The binder covered a largely aromatic and aliphatic surface, formed by strands and a helix and bordered by polar loops, on a DUF1285 domain-containing protein from unclassified Spirochaetota.

Target sequence: MTDYPEIPEEIKEMMLEGTLSDEIFLDKEGRWFHNGQPFLNEKIIDFFNKSINVTADGQYVIHYSNFTYPIRVEDTPLFVTGVRFEGFGSFERIFINLSDGECEELNINTLYYGDNNALYCRVKNGKMPARFMRSPSFYILERLEEEQDGSYSLRLCGQKVELKKGDKYEKTF

Starting minibinder, 63 residues: MKVSDVSPPFLGMFVEVYKEGEIDSFEELRDFLRDFYSGQFSDEEIEKLFRVVKRRIRREERR

A model of the two together, with the target as the first chain:
């Protein structure tokens, strides 16, 4: 997490020239494709989910050992697959499971919504966005409150957190 | 698509996936290759690629 992977220069040149022969694509539902053909084997899917990373300039990649290769991501590189609440009131803590098999504490201040009212957050210390799957989204949105001005808020961890449209932490490179 | 179209970075990746233990048998390696190139290579072409990757793994193990 302290260092960013780098795409090899010869691959960067192929990207600029449009001559890459292999497209690795992650769609908005979390499905993987190679040149338009879906991965079906759970072992390869898990490998790709675990290998997602991002370069310092915001390019999503598969990074594994010495292999670094650009991927196309339709929406988010990671997904929240589960949520767990611990404690109550100001002592409440929320933990999320991610599509890469890892768990972390939800930063409630990074929550936002997007098109089709999908719920999102930032993960990996803010490096990447994650889209909530339906079940974990439902449990968070049970805390939704509508304000007089038509804005939305969530009562989480003893706080009222504004739920805005769009990623307020999105970094322009 | 032909086996000769497999780009060098991916050949290296297939070897590393095995050497680093994500794939711990040659049978699993074959299945990995088959799924990665699903709809792109025939079974015969997958077997040819598998032999290439396996040979490279074996060569590197002798060091």
């Amino acid at each position: 997490m302290t260092d960013y992977p780098e795409i090899p220069e010869e691959i960067k040149e192929m990207m600029l020239e449009g001559t890459l022969s292999d497209e690795i694509f992650l769609d908005k539902e979390g499905r993987w494709f190679h040149n338009g053909q879906p991965f079906l084997n759970e072992k390869i899917i898990d490998f790709f989910n675990k290998s997602i990373n991002v370069t310092a300039d915001g390019q999503y990649v598969i990074h594994y050992s010495n292999f670094t290769y650009p991927i196309r991501v339709e929406d988010t590189p990671l997904f929240v697959t589960g949520v767990r609440f611990e404690g109550f009131g100001s002592f409440e803590r929320i933990f999320i499971n991610l599509s890469d098999g890892e768990c972390e504490e939800l930063n409630i201040n990074t929550l936002y919504y997007g098109d089709n009212n999908a719920l999102y957050c930032r993960v990996k210390n803010g490096k990447m966005p994650a889209r909530f799957m339906r079940s974990p989204s439902f449990y968070i949105l049970e805390r939704l409150e509508e304000e007089q001005d038509g804005s939305y808020s969530l009562r989480l961890c003893g706080q009222k957190v504004e739920l805005k449209k769009g990623d307020k932490y999105e970094k322009t490179f | 698509m032909k086996v000769s179209d497999v780009s060098p970075p991916f050949l290296g990746m297939f070897v590393e996936v095995y050497k680093e233990g994500e794939i711990d048998s040659f049978e699993e390696l074959r299945d990995f290759l088959r799924d990665f190139y699903s709809g792109q290579f025939s079974d015969e072409e997958i077997e040819k690629l598998f032999r290439v990757v396996k040979r490279r793994i074996r060569r590197e193990e002798r060091r």

At the outset, the binder's first helix lay against target F47, Y64 and F67, while its second met target H34, F39 and I44. All structures and binding outcomes here were computed, with nothing measured in an assay. Each mutant was compared with its parent sequence, the best design up to that point.

## Mutant 1

With M13Y and E20D in the first helix, predicted affinity decreased. The tyrosine left target F47 for F48 and Y64, and the aspartate hydrogen-bonded to that same Y64. Nearby, binder E22 lost its salt bridge to target K50, a possible cost. Neither swap was kept.

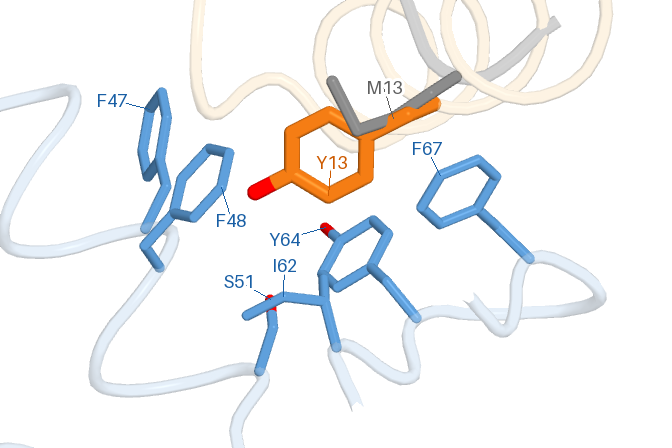
M13Y is shown with the old side chain gray, the new one orange, and target residues including F47, F48 and Y64 blue. Each close-up shows one of several predicted models, with close polar atoms joined by dashes; the discussion ignores those that don't recur across predictions.

## Mutant 2

D35E and F36W, in the second helix, were predicted to diminish binding greatly and were discarded. Binder D35 had hydrogen-bonded to the backbone of target L40 and N41, whereas the longer glutamate only grazed the surface. The tryptophan kept most of the phenylalanine's contacts but lost target I44. Even conservative swaps can disturb geometry.

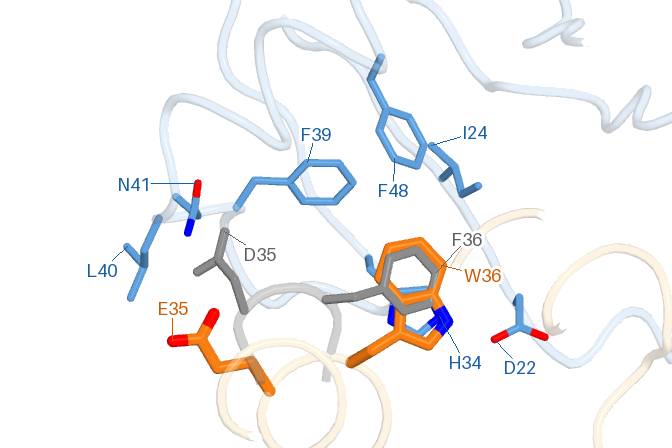
F36W and D35E beside target H34, F39, L40 and N41.

## Mutant 3

P8E and P9I, at the start of the first helix, improved predicted binding. Binder position 8 had no stable contact either way. At position 9, proline had touched only target F67, while isoleucine also reached target I11, M14 and Y69, plausibly burying more hydrophobic surface. Both swaps entered the parent sequence.

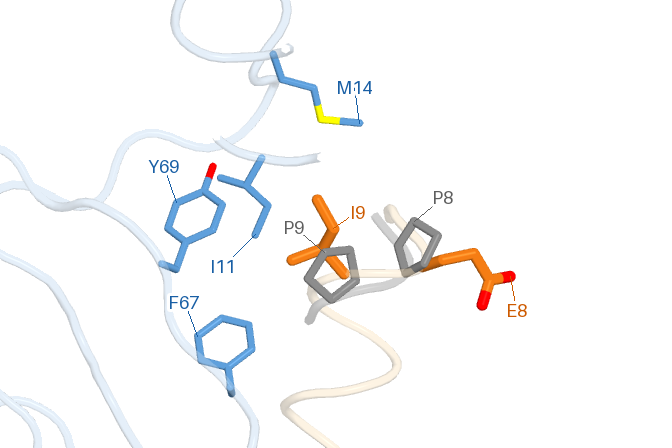
P9I and P8E with target I11, M14, F67 and Y69.

## Mutant 4

After I9V, F36L and Y37H, predicted affinity decreased sharply, so the parent sequence stood. The valine no longer reached target M14, the leucine lost target I24, H34 and F48, and the histidine scarcely met target H34. Binder Q40 also lost its hydrogen bonds there, suggesting that smaller side chains left this patch underfilled.

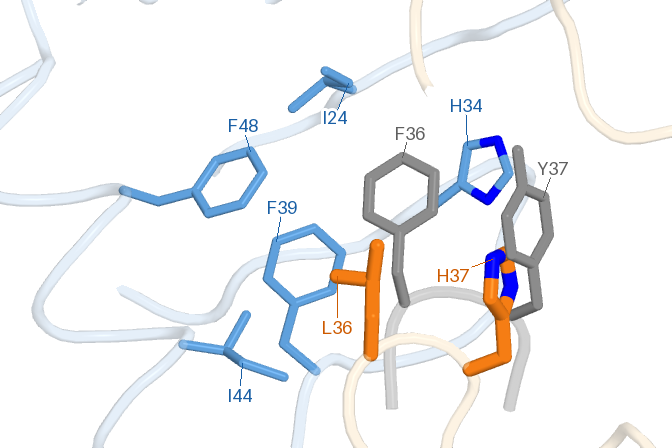
F36L and Y37H near target I24, H34, F39 and F48.

## Mutant 5

M1L, E16L and Q40N were expected to hurt binding and were dropped. The binder's first residue made little contact either way. Leucine 16 could not preserve the hydrogen bond to target S65, and the asparagine, perhaps too short, lost the binder loop's bonds to target H34 and N35.

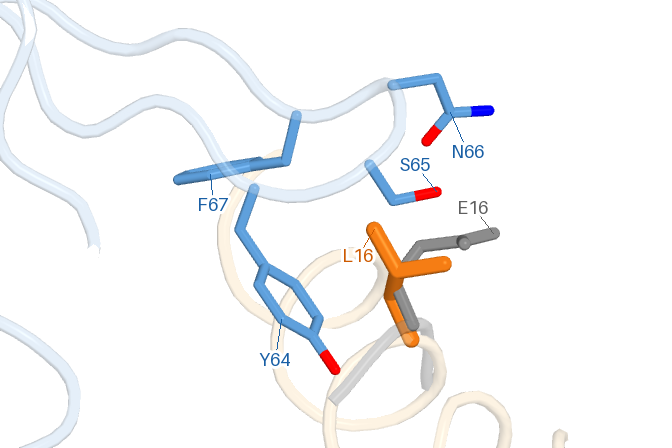
E16L beside target Y64 and S65.

## Mutant 6

F10Y, E20Y and D35N greatly reduced predicted binding and were not retained. The new residues hydrogen-bonded to target Y69, Y64 and L40, respectively. However, binder position 10 lost target F67, position 35 lost target I44, and binder E22 and F32 came off target F47. The lost packing may have outweighed the added bonds.

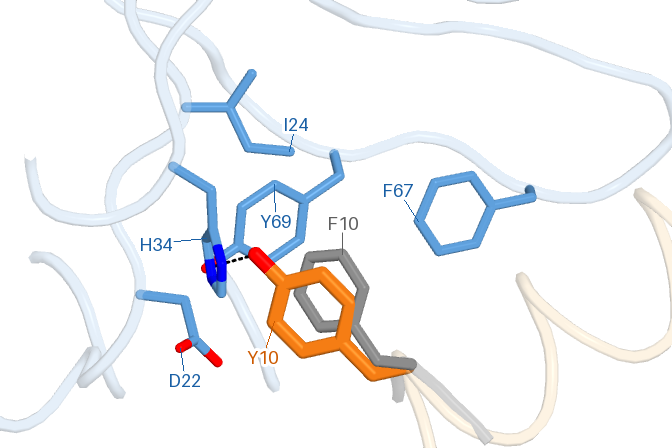
F10Y among target D22, I24, F67 and Y69.

## Mutant 7

F10E, M13W and E22W left predicted binding about unchanged. The glutamate sat near the like charge of target D22, but tryptophan 13 gained target F47 and F48, and tryptophan 22 spread across target D46, F47, K50 and Y64. Gains and penalties may have cancelled, and the parent sequence stayed.

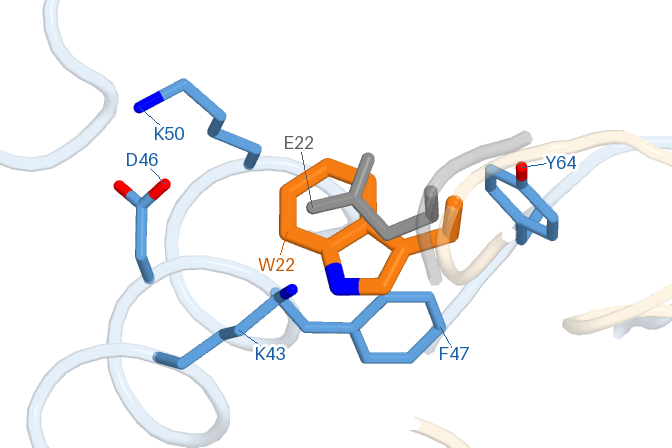
E22W against target D46, F47, K50 and Y64.

## Mutant 8

With S7P, E16D and V52I, predicted affinity increased, and all three were carried forward. The proline only brushed the target, though its ring may have stiffened the binder loop. The aspartate kept the hydrogen bond to target S65 and added packing there, while position 52, in the third helix, remained off the interface. Binder D24 also gained a salt bridge to target K43. No single swap could be credited.

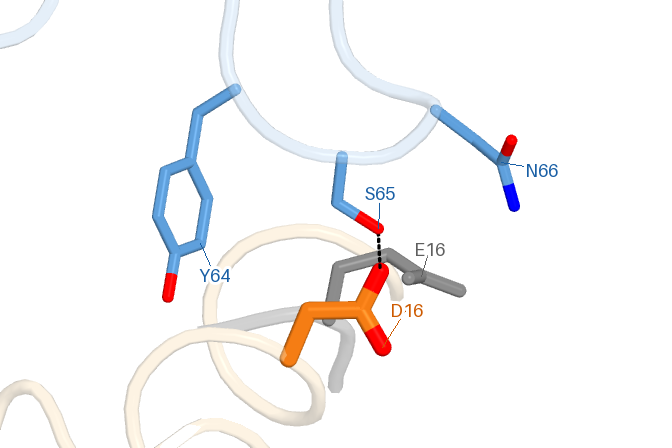
E16D beside target Y64, S65 and N66.

## Mutant 9

F10Y, D16H and Q40H were predicted to diminish binding substantially and were set aside. Tyrosine 10 again lost target F67, as did binder M13. Histidine 16 gave up the bond to target S65, and histidine 40 kept only its bond to the backbone of target H34, so both packing and polar pairing probably suffered.

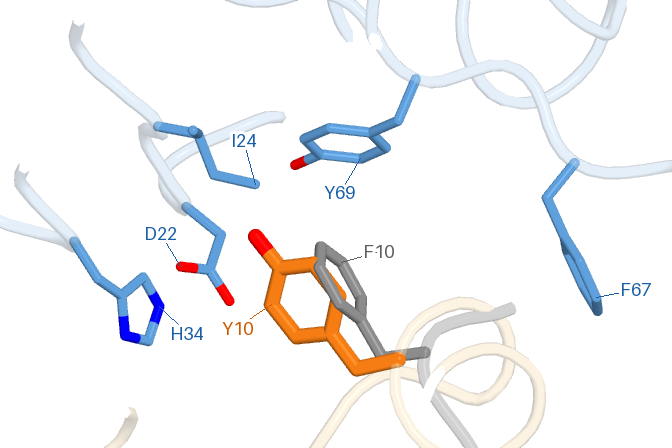
F10Y with target D22, I24, F67 and Y69.

## Mutant 10

E20M and D31S made little difference to predicted affinity and were not adopted. The methionine replaced hydrogen bonds to target Y64 and S65 with packing alone, apparently an even trade. Binder D31 had only skimmed target N41, leaving little to lose.

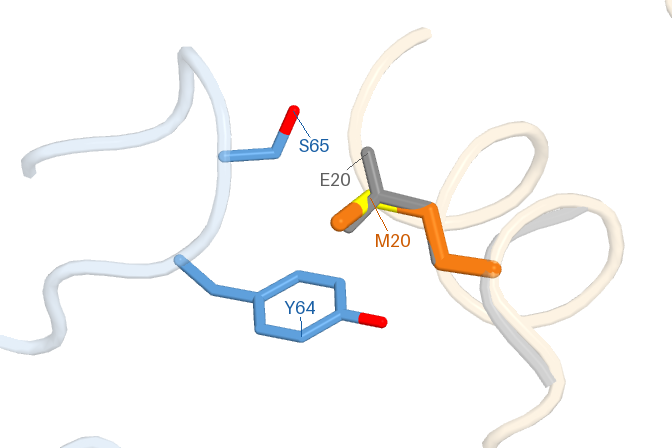
E20M next to target Y64 and S65.

## Mutant 11

G12Q and V17Y, both in the first helix, were predicted to boost binding. The glutamine reached target F67, where glycine had made no lasting contact. The tyrosine kept target F47 and exchanged Y64 for K43. The binder also repositioned, bringing its N-terminal loop against target S21 and D22, so the benefit may have come from the whole new arrangement. This mutant became the parent sequence.

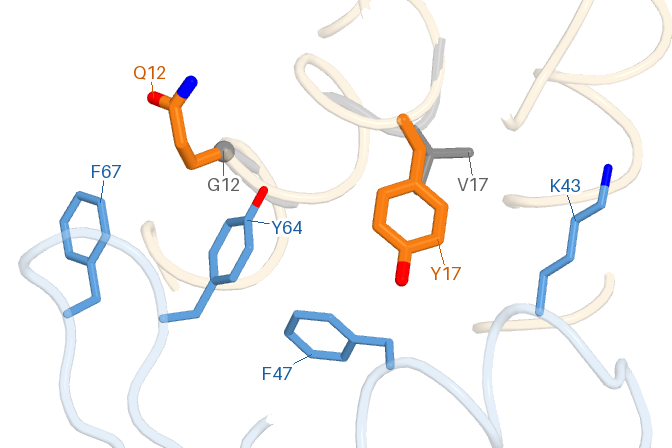
V17Y and G12Q near target K43, F47, Y64 and F67, with the old binder laid onto the new pose.

## Mutant 12

P7M and D16N sharply reduced predicted binding and were rejected. The methionine lost the proline's packing against target D22 and Y69, and the asparagine lost the aspartate's hydrogen bond to target Y64. The binder shifted, and its N-terminal loop released target S21, a likely part of the cost.

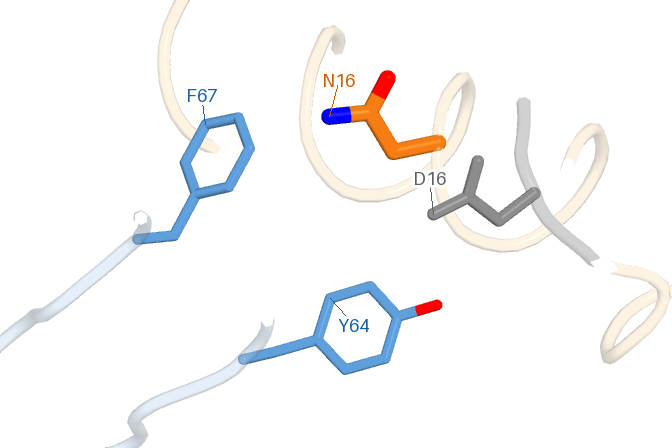
D16N near target Y64 and F67.

## Mutant 13

M13V, D16I and E22D were expected to hurt binding severely. Although the valine added target F48, the isoleucine lost the hydrogen bond to target Y64, and aspartate 22 detached from target K43. The binder again moved off target S21, and the parent sequence was retained.

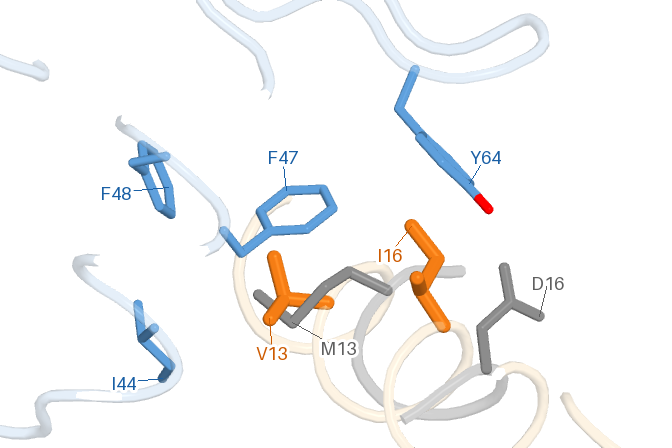
M13V and D16I with target F47, F48 and Y64.

## Mutant 14

With F10W, F26Y and S38R, predicted binding was essentially unchanged, and none was kept. The tryptophan occupied much the same hydrophobic site and hydrogen-bonded to target D22. Binder position 26 stayed off the interface, while the arginine bonded to the backbone of target P38. The contacts did not explain the absence of a gain.

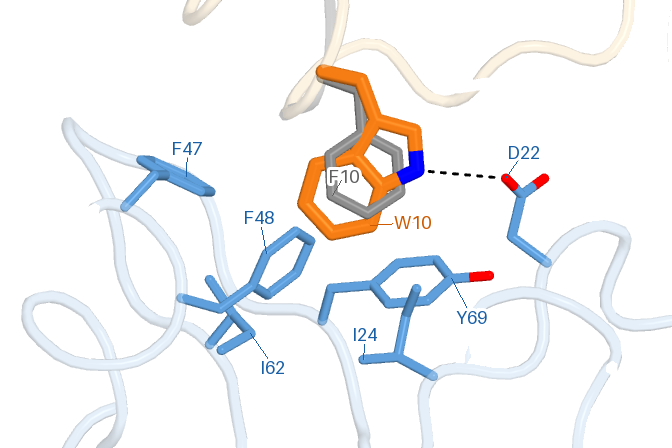
F10W among target D22, I24, F47, F48 and I62.

## Mutant 15

The loop swaps E22I and S38N decreased predicted affinity greatly and were discarded. Locally both added contacts, the isoleucine with target F47 and Y64 and the asparagine with the backbone of target P38. The cost may have lain farther away, where the binder's N-terminal loop lost target S21 and Y69.

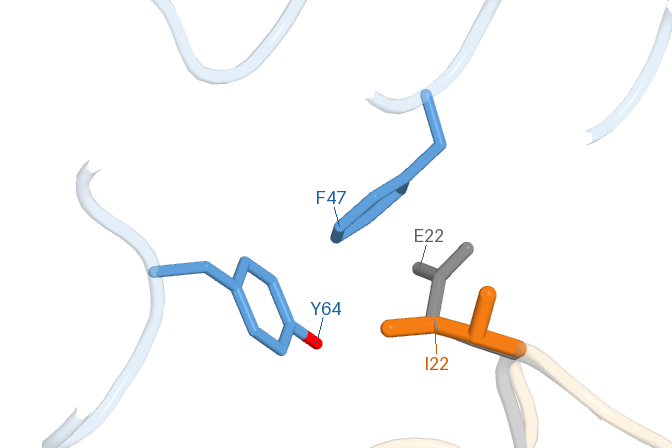
E22I near target F47 and Y64, with the old binder laid onto the new pose.

## Mutant 16

Q12A and E22P were predicted to diminish binding strongly, leaving the parent sequence in place. The small alanine lost target F67, while the proline gained target I44 and F47. The binder shifted, and its N-terminal loop once more left target S21 and Y69, possibly outweighing the new packing.

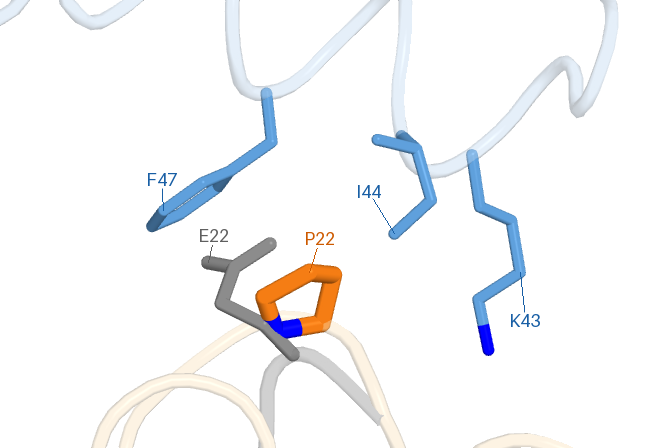
E22P near target K43, I44 and F47, with the old binder laid onto the new pose.

## Mutant 17

After F36P and Y37K, predicted binding was greatly reduced, and both were dropped. The two aromatic rings had covered target D22, H34, F39, I44 and F48. The mutant could not be placed reliably, so its contacts were unknown, but it lacked both rings, and proline may have distorted the second helix.

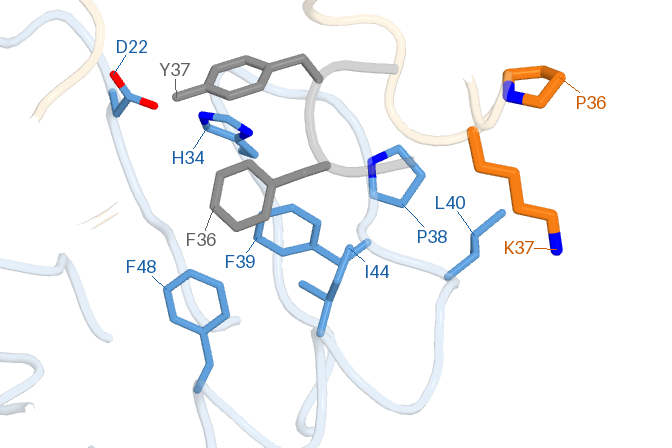
F36P and Y37K near target D22, H34 and F39, with the mutant laid onto the earlier design's pose.

## Mutant 18

E22L and Y37F left predicted affinity about level and were not adopted. The leucine kept the hydrogen bond to target K43, which used the binder's backbone. The phenylalanine lost target D22 but still rested against target H34, suggesting that the ring mattered more than its hydroxyl.

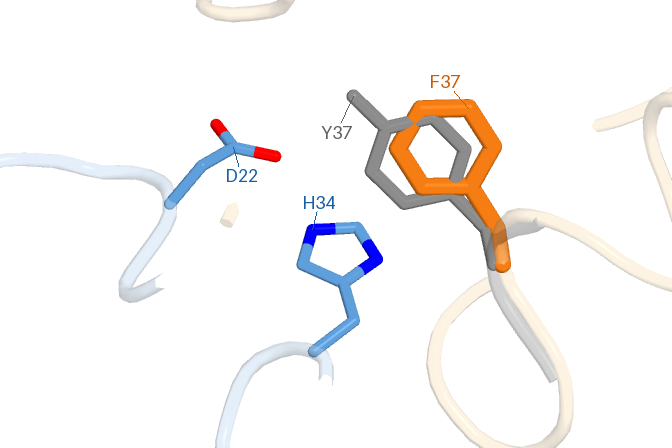
Y37F beside target D22 and H34.

## What the predictions favored

Mutant 11 was the best design overall, with predicted binding far improved over the start. It carried S7P, P8E, P9I, G12Q, E16D, V17Y and V52I.

Final sequence: MKVSDVPEIFLQMFVDYYKEGEIDSFEELRDFLRDFYSGQFSDEEIEKLFRIVKRRIRREERR

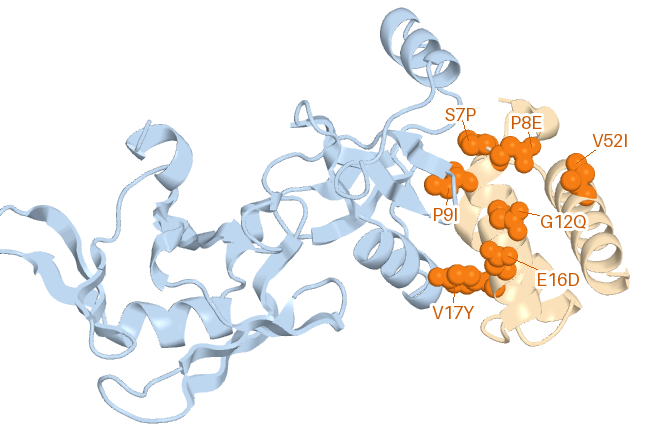
The final complex is shown with the target pale blue, the binder pale orange, and side chains that differ from the start as orange spheres.

Because swaps came in groups, preferences at single positions remained inferences. In the binder's first helix, the predictions favored hydrophobic coverage: I9 against target I62, Y64, F67 and Y69, phenylalanine or tryptophan at 10 against target I24 and F48, and M13 and Y17 over target F47. In the second helix, they favored F36 against target H34, F39, I44 and F48, with tyrosine or phenylalanine at 37.

Around this core, they favored polar side chains of suitable reach: binder Q12 at target F67, D16 at target Y64, D35 at target N41, and Q40 at target H34 and N35. They disfavored combinations that replaced binder F36, put tyrosine at 10, disrupted those polar contacts, or pulled the binder loop containing P7 away from target S21 and Y69.